Substitutions in an antibody Fv against a VapC family toxin

The target is a type II toxin-antitoxin system VapC family toxin from Candidatus Methanoperedenaceae: MTESKKPGSKIILDTCVLLEYFLNSKKADEVEKLLNKIVSGELEGHISSSTITEITTIFIRENAENKIPEVLDFLKNSFLIIDTTPEIAFLAGTIKAKYQTREKGLSHVDAVICASAILFDCTIVTYDSEFDRVSEVIIKRPQNIK

The starting binder is an antibody Fv: VH: QVQLKQSDAELVKPGASVKISCKASGYTLKPLVIHWVKQKPEQGLDWIGYIDVSDGEAKYNEKFKDKVTLTADKSSSTASMHLNSLTSEDSAVYFCKRFFNRSSYWGQGTTLTVSS VL: DILMTQSHKFMSTSVGDRVSITCKASQDVYDRVAWYQQKPGRSPKVLIYSASYRATGVPDRFTGSGSGTDFTLTISNVQSEDLTDYFCQQFYDLPFTFGVGTKLELK

Structure prediction before any mutation:
Amino acid sequence: MTESKKPGSKIILDTCVLLEYFLNSKKADEVEKLLNKIVSGELEGHISSSTITEITTIFIRENAENKIPEVLDFLKNSFLIIDTTPEIAFLAGTIKAKYQTREKGLSHVDAVICASAILFDCTIVTYDSEFDRVSEVIIKRPQNIK
Amino acid sequence: QVQLKQSDAELVKPGASVKISCKASGYTLKPLVIHWVKQKPEQGLDWIGYIDVSDGEAKYNEKFKDKVTLTADKSSSTASMHLNSLTSEDSAVYFCKRFFNRSSYWGQGTTLTVSS
Amino acid sequence: DILMTQSHKFMSTSVGDRVSITCKASQDVYDRVAWYQQKPGRSPKVLIYSASYRATGVPDRFTGSGSGTDFTLTISNVQSEDLTDYFCQQFYDLPFTFGVGTKLELK
């Protein structure tokens, strides 16, 4: 836990950002530039442990299970992996309830990412507009990270 | 697993140039950034710079900008550090490393001795 | 350049003791500090990153604390293998400078 913070230098990636890279989409090159800033030390990257769950699921479903050891090693060495502690879980529930409407709600994973971002003072990097409603967090798209 | 193998120790004369290489083996992912660190026995560690192996873009500690040139060969996953106009002050162990501050993926070190 | 100062080049301790190694930055670096251990003839090994987060595989007896300009690496229950060199490094701004190191020795 820290009491002093550098604005904008701590980021947490939504799973969708990493999937653009691992699945080699049209956005893979811009995500690669972001990843290079993380592995160079210019940005401090974070992911939720739930992101590992989601990536593992997709790799198994795509018959690429043999690549999981290398991907996990890359994530463990590039990112601080934030576990869902009771403190994060309570805050995530608070956020989820606050932004729940009759027609819309944050997913469980999105709420955990928001809670993690608040507690670790991270900017959330995502392509998903669902985060834009959450006033407690700062959101940026991968292409807008400098 | 990914390993970093550095070139062998060098014994060189003042005024010469040298290339120290760092090869990443077992690497299949695209992001590969190699940091370089200098260590003199009694003086601690100096961060030299890094190079992105995928496109050859480098950033330098200004202290080393006129001494060091970083290059990369994407096809062999190899980064190289070129030191010019060698003096006894360049005698040190040089390390390459992958991942900045969360990992123990360091090369074994290359000892450079500049005899004056 | 940001100067990282480790005020004690040498510190003496005994196995089983608690020791604290300090590092001071010449300006606010927030929590952008890492701690390294280096054994003779070996490459450095990261112990702590972002001031307080333990790297994978690092024993619980290593803890990091501090923010701003003052940082501490604490080793509880010192083991014989801990009697080696420790460096801090800031990664707030280029160049990512190191402290000169602290050698932990047997009393």

Binder residues are marked HC (heavy chain) or LC (light chain) and numbered sequentially along each chain; unmarked residues belong to the target. The site includes a hydrophobic helical surface around Y21, L35, V39 and F74, met by the heavy chain, and a neighboring stretch around G41, E42, E44 and L80, met mostly by the light chain. All structures and substitution effects here come from computational prediction, not measurement.

Each variant is built on the best design so far, called the reference. The first carries LC D28E, at a CDR-L1 position with no steady target contact. Its predicted association with the target is favored over that of the starting binder, and it becomes the reference. The glutamate finds no steady partner either, so the contacts do not explain the gain.

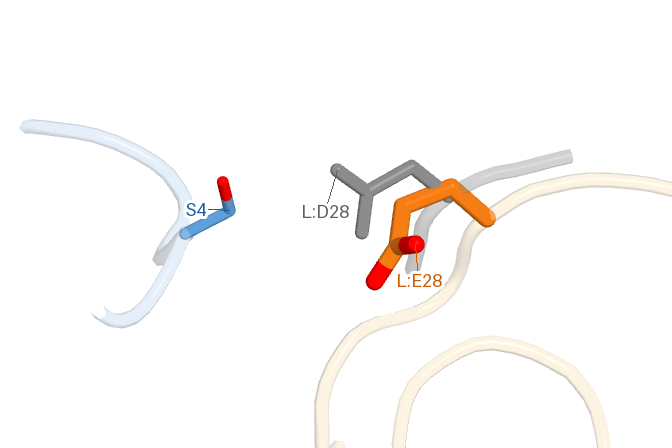
LC D28E near target S4, with the old side chain in gray, the new one in orange and the target in blue. Each close-up shows one of several predicted models, with close polar atoms joined by dashes; only those that persist from model to model count as bonds in the text.

The next variant combines LC D31T and LC Y92E. The aspartate forms a salt bridge with K10 but lies near the like-charged E44, while the tyrosine rests against K6. With both substitutions, the binder's hold is expected to tighten, and they are kept. LC T31 only grazes E3 and E44, and LC E92 adds a salt bridge and a backbone hydrogen bond to K6. Less repulsion and a new charge pair could each contribute.

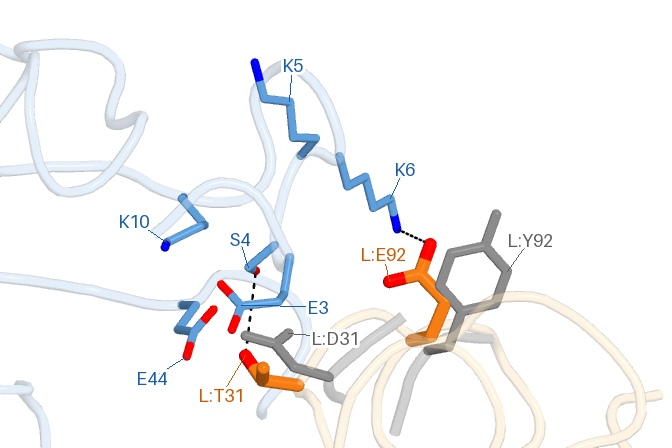
LC D31T and LC Y92E with target K6, K10 and E44.

HC L29F and HC R102N replace a CDR-H1 leucine lying against E70 and a CDR-H3 arginine that hydrogen-bonds to the K76 backbone. The pair is predicted to make binding worse, so the reference stands. HC F29 reaches F22, E70, V71 and F74, but HC N102 merely brushes N77, and backbone hydrogen bonds from HC L32 to N36 and HC S103 to N77 disappear. The lost polar contacts may outweigh the added packing.

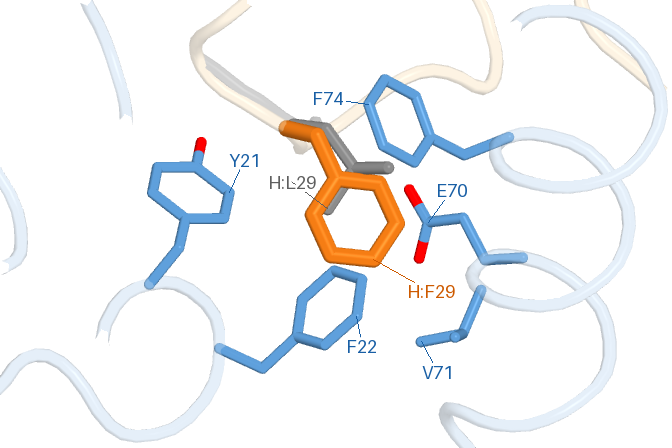
HC L29F with target F22, E70, V71 and F74.

HC F100S and LC Y30S exchange two aromatic residues for serine, the first lying against N77 and the second along S4, K5 and K6. Modelled association is favored over the reference, and both carry forward. HC S100 and HC Y105 now hydrogen-bond to N77, HC Y27 meets F74, and HC P31 reaches V39, while LC S30 only skims K10. A small hydroxyl plausibly suits the N77 amide better than a phenyl ring, though neither substitution is tested alone.

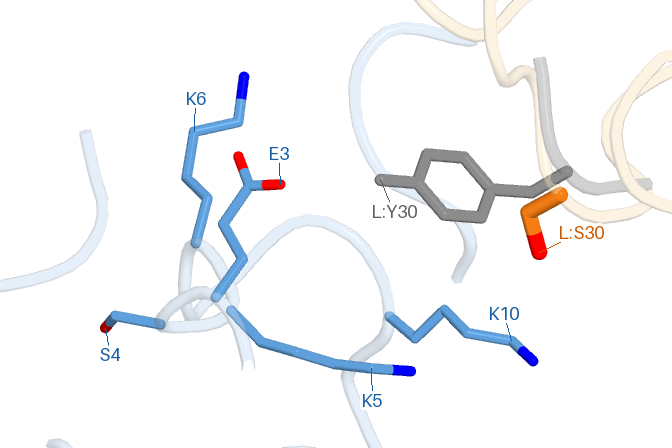
LC Y30S with target S4, K5, K6 and K10.

HC S54F and LC F91D alter residues with only glancing contacts, the serine near E32 and N36 and the phenylalanine near G41. With these present, the predicted hold loosens greatly, and the variant is dropped. HC F54 finds no steady partner, LC D91 sits near G41 and E42, and HC V33 and HC D52 lose their packing against N36. A carboxylate beside E42 may be costly, as may the disturbance around N36.

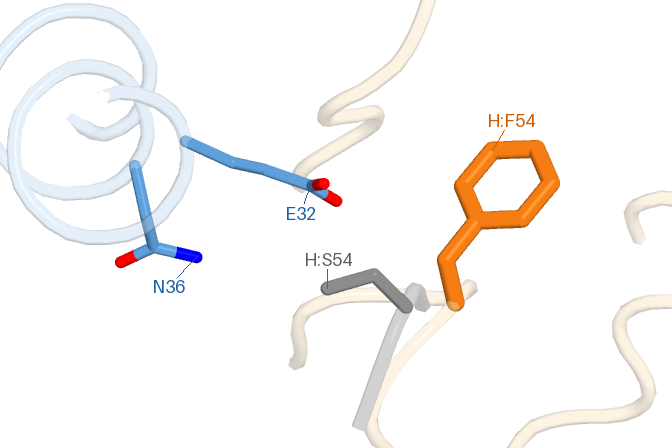
HC S54F with target E32 and N36.

HC P31W enlarges a CDR-H1 proline nestled among Y21, L35, V39 and F74. The substitution is computed to weaken binding and is not kept. Tryptophan retains Y21, L35 and F74 but misses V39, while HC Y27 leaves F74 and HC T28 loses its hydrogen bonds to E70. The patch is hydrophobic, but an indole is probably too bulky to sit comfortably there.

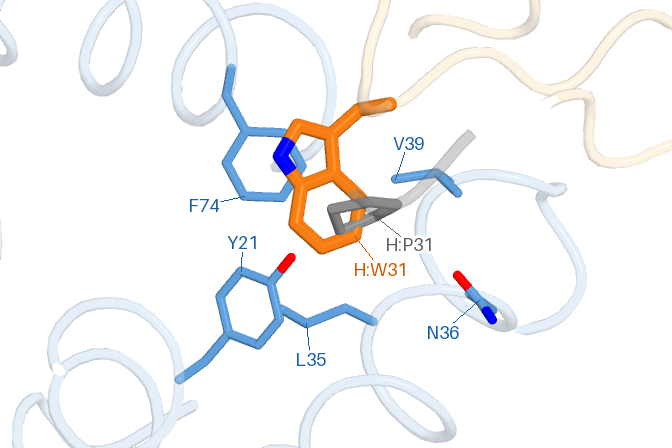
HC P31W with target Y21, L35, V39 and F74.

HC L29P, HC K30R and HC F99R come together. In the reference, the leucine contacts F22, E70 and F74, the lysine contacts Y21 and E32, and the phenylalanine covers V39, S40 and G41. Predicted association is disfavored, leaving the reference unchanged. HC P29 keeps only F74, HC R30 makes faint contacts, and HC R99 bonds to the I38 backbone and touches G41 but gives up V39 and S40. Proline lacks an amide hydrogen, which may explain why the leucine's backbone bond to E70 is not retained, and reduced packing in both loops could add to the cost.

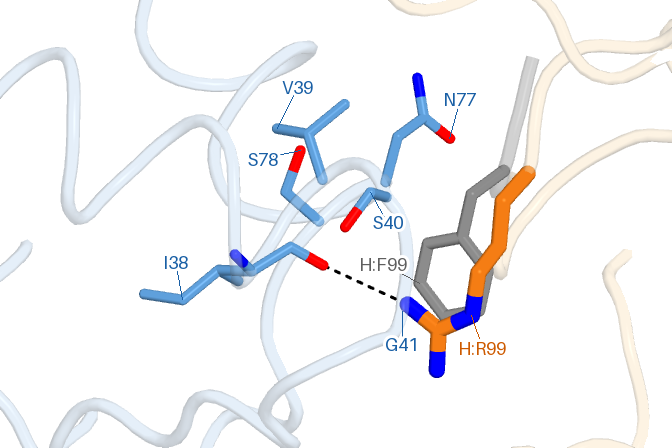
HC F99R with target I38, V39, S40 and G41.

HC R102N now appears alone. The arginine lies against K76, bonds to its backbone, and uses its own backbone to bond to N77. With asparagine here, the hold is expected to loosen, so the reference stays. HC N102 preserves the K76 contacts but loses the N77 bond, and HC N101 switches its hydrogen bond from the backbone of F79 to that of S78. This rearranged CDR-H3 seems to fit less well, despite new light-chain contacts with K5 and E44.

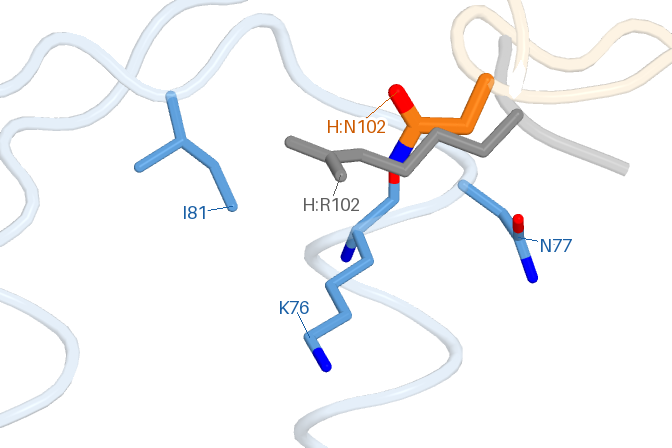
HC R102N with target K76, N77 and I81.

HC G26S and HC Y27R change a glycine that grazes E70 and a tyrosine that leans on F74. Binding is predicted to be about the same, and the pair is not adopted. HC S26 has no steady contact and HC R27 only brushes E70, which suggests that this edge of CDR-H1 contributes little.

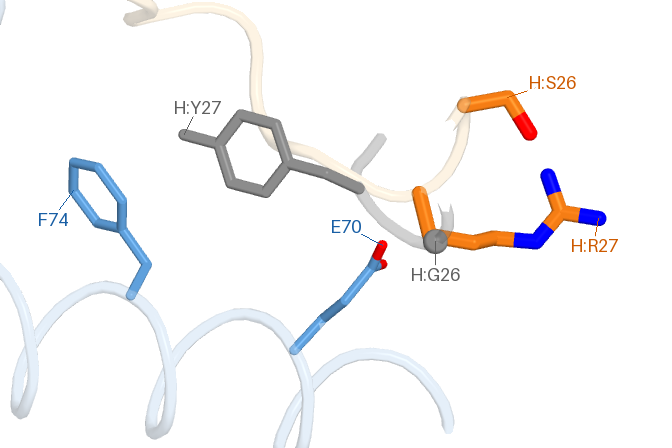
HC G26S and HC Y27R with target E70 and F74.

HC V33Y and LC Y53L replace a valine seated against N36, V39 and S40 and a CDR-L2 tyrosine resting on L80. Computed association is strongly disfavored relative to the reference, and both are discarded. The binder can no longer be placed reliably on the target, so no new contacts can be read. Tyrosine may overfill the valine's space, but the light-chain substitution could also be responsible.

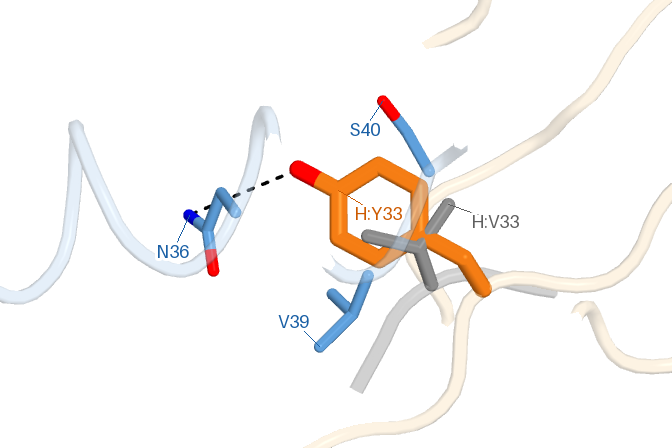
HC V33Y with target N36, V39 and S40.

HC Y105F removes the hydroxyl from a tyrosine that hydrogen-bonds to D73 and N77 and lies against N77. The modelled hold stays about level, and the reference keeps its tyrosine. HC F105 still rests on N77 without either hydrogen bond. Those bonds apparently add little, perhaps because water can satisfy the same groups.

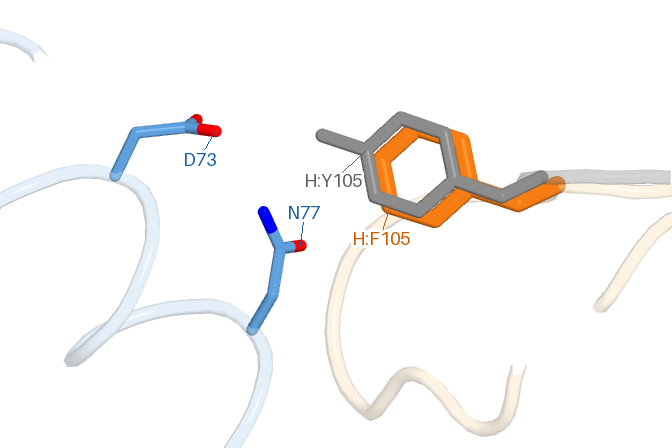
HC Y105F with target D73 and N77.

HC Y27W puts a larger ring in place of the tyrosine touching F74. It makes no clear difference to predicted binding and is not carried forward. Tryptophan also touches F74, while HC Y105 loses its bond to D73. Since arginine is tolerated here too, the position appears permissive.

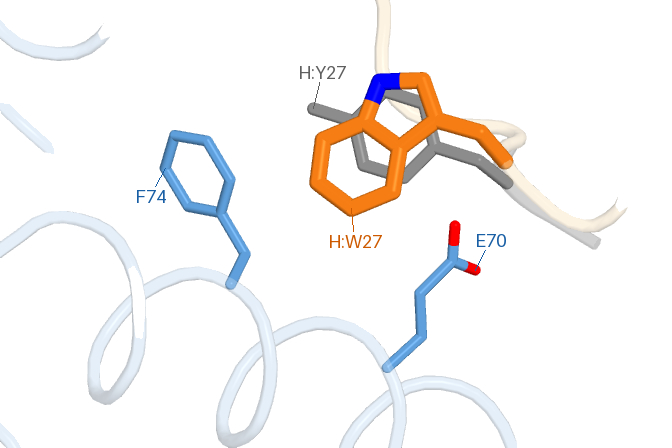
HC Y27W with target E70 and F74.

HC F99G removes the side chain that covers V39, S40 and G41. Predicted association is heavily disfavored, and the reference stands. Glycine scarcely reaches V39, and the losses spread: HC P31 leaves V39, HC D52 stops packing against N36, and HC S100 loses its bond to N77. The ring probably both fills the center of the interface and steadies the surrounding loops.

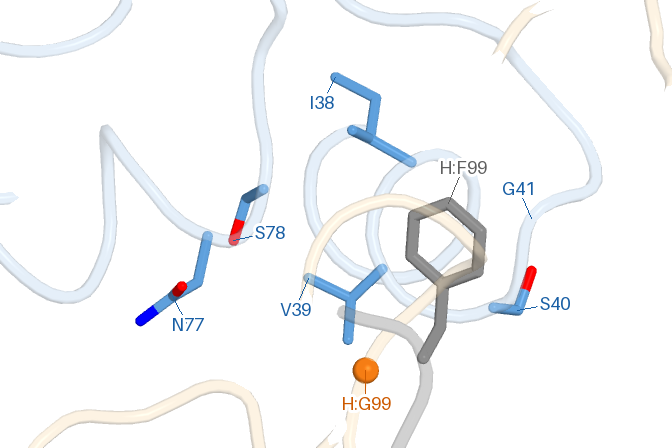
HC F99G with target V39, S40, G41 and N77.

HC P31L, HC N101P and HC R102N form the next variant. HC P31 sits among Y21, L35, V39 and F74, HC N101 bonds to the backbones of N77 and F79, and HC R102 bonds to K76 and N77. With all three substitutions, the hold is predicted to tighten, and this becomes the reference. HC L31 contacts Y21, E32, L35 and F74, HC P101 lies against S78 and L80, and HC N102 bonds to the backbones of K76 and F79. LC T31 gains a hydrogen bond to K10 and LC R32 a salt bridge to E44, although CDR-H1 sheds some contacts. Because HC R102N is unfavorable alone, its companions either outweigh it or change its setting, perhaps with proline shaping the loop so that asparagine reaches F79.

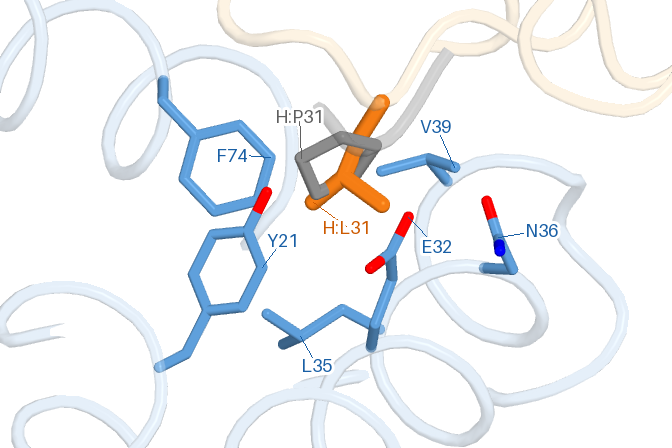
HC P31L with target Y21, E32, L35 and F74.

This variant is the best overall and is predicted to bind far better than the start. It carries HC P31L, HC F100S, HC N101P and HC R102N, together with LC D28E, LC Y30S, LC D31T and LC Y92E.

Its sequence is: VH: QVQLKQSDAELVKPGASVKISCKASGYTLKLLVIHWVKQKPEQGLDWIGYIDVSDGEAKYNEKFKDKVTLTADKSSSTASMHLNSLTSEDSAVYFCKRFSPNSSYWGQGTTLTVSS VL: DILMTQSHKFMSTSVGDRVSITCKASQEVSTRVAWYQQKPGRSPKVLIYSASYRATGVPDRFTGSGSGTDFTLTISNVQSEDLTDYFCQQFEDLPFTFGVGTKLELK

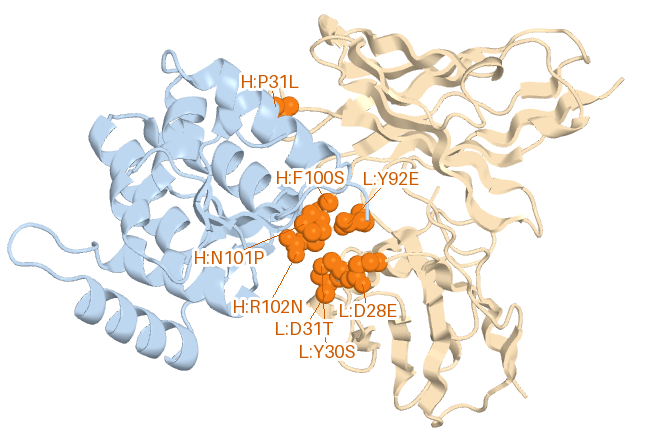
The final complex, with the target in pale blue, the binder in pale orange and side chains that differ from the start as orange spheres.

Against this target, the predictions favor a hydrophobic center with side chains of matching size. The clearest case is phenylalanine at HC 99, over V39 to G41. Beside it sit a compact valine at HC 33 and a moderate nonpolar residue at HC 31, facing Y21, L35 and F74. Along K76 to L80, they favor serine, proline and asparagine together at HC 100 to 102, combining packing with hydrogen bonds to the target backbone. The acidic E42 and E44 are met by positive or hydrogen-bonding partners, namely HC Y50, HC K59, LC R32 and LC S50, while light-chain aromatics cover G41 and L80. HC 27 and the hydroxyl of HC Y105 appear to matter little.

The predictions argue against glycine at HC 99, tryptophan at HC 31 and HC R102N on its own. Less firmly, since the evidence comes from combined substitutions, they also argue against proline at HC 29, a bulky ring at HC 33, arginine at HC 99, and acidic side chains next to E42 or E44.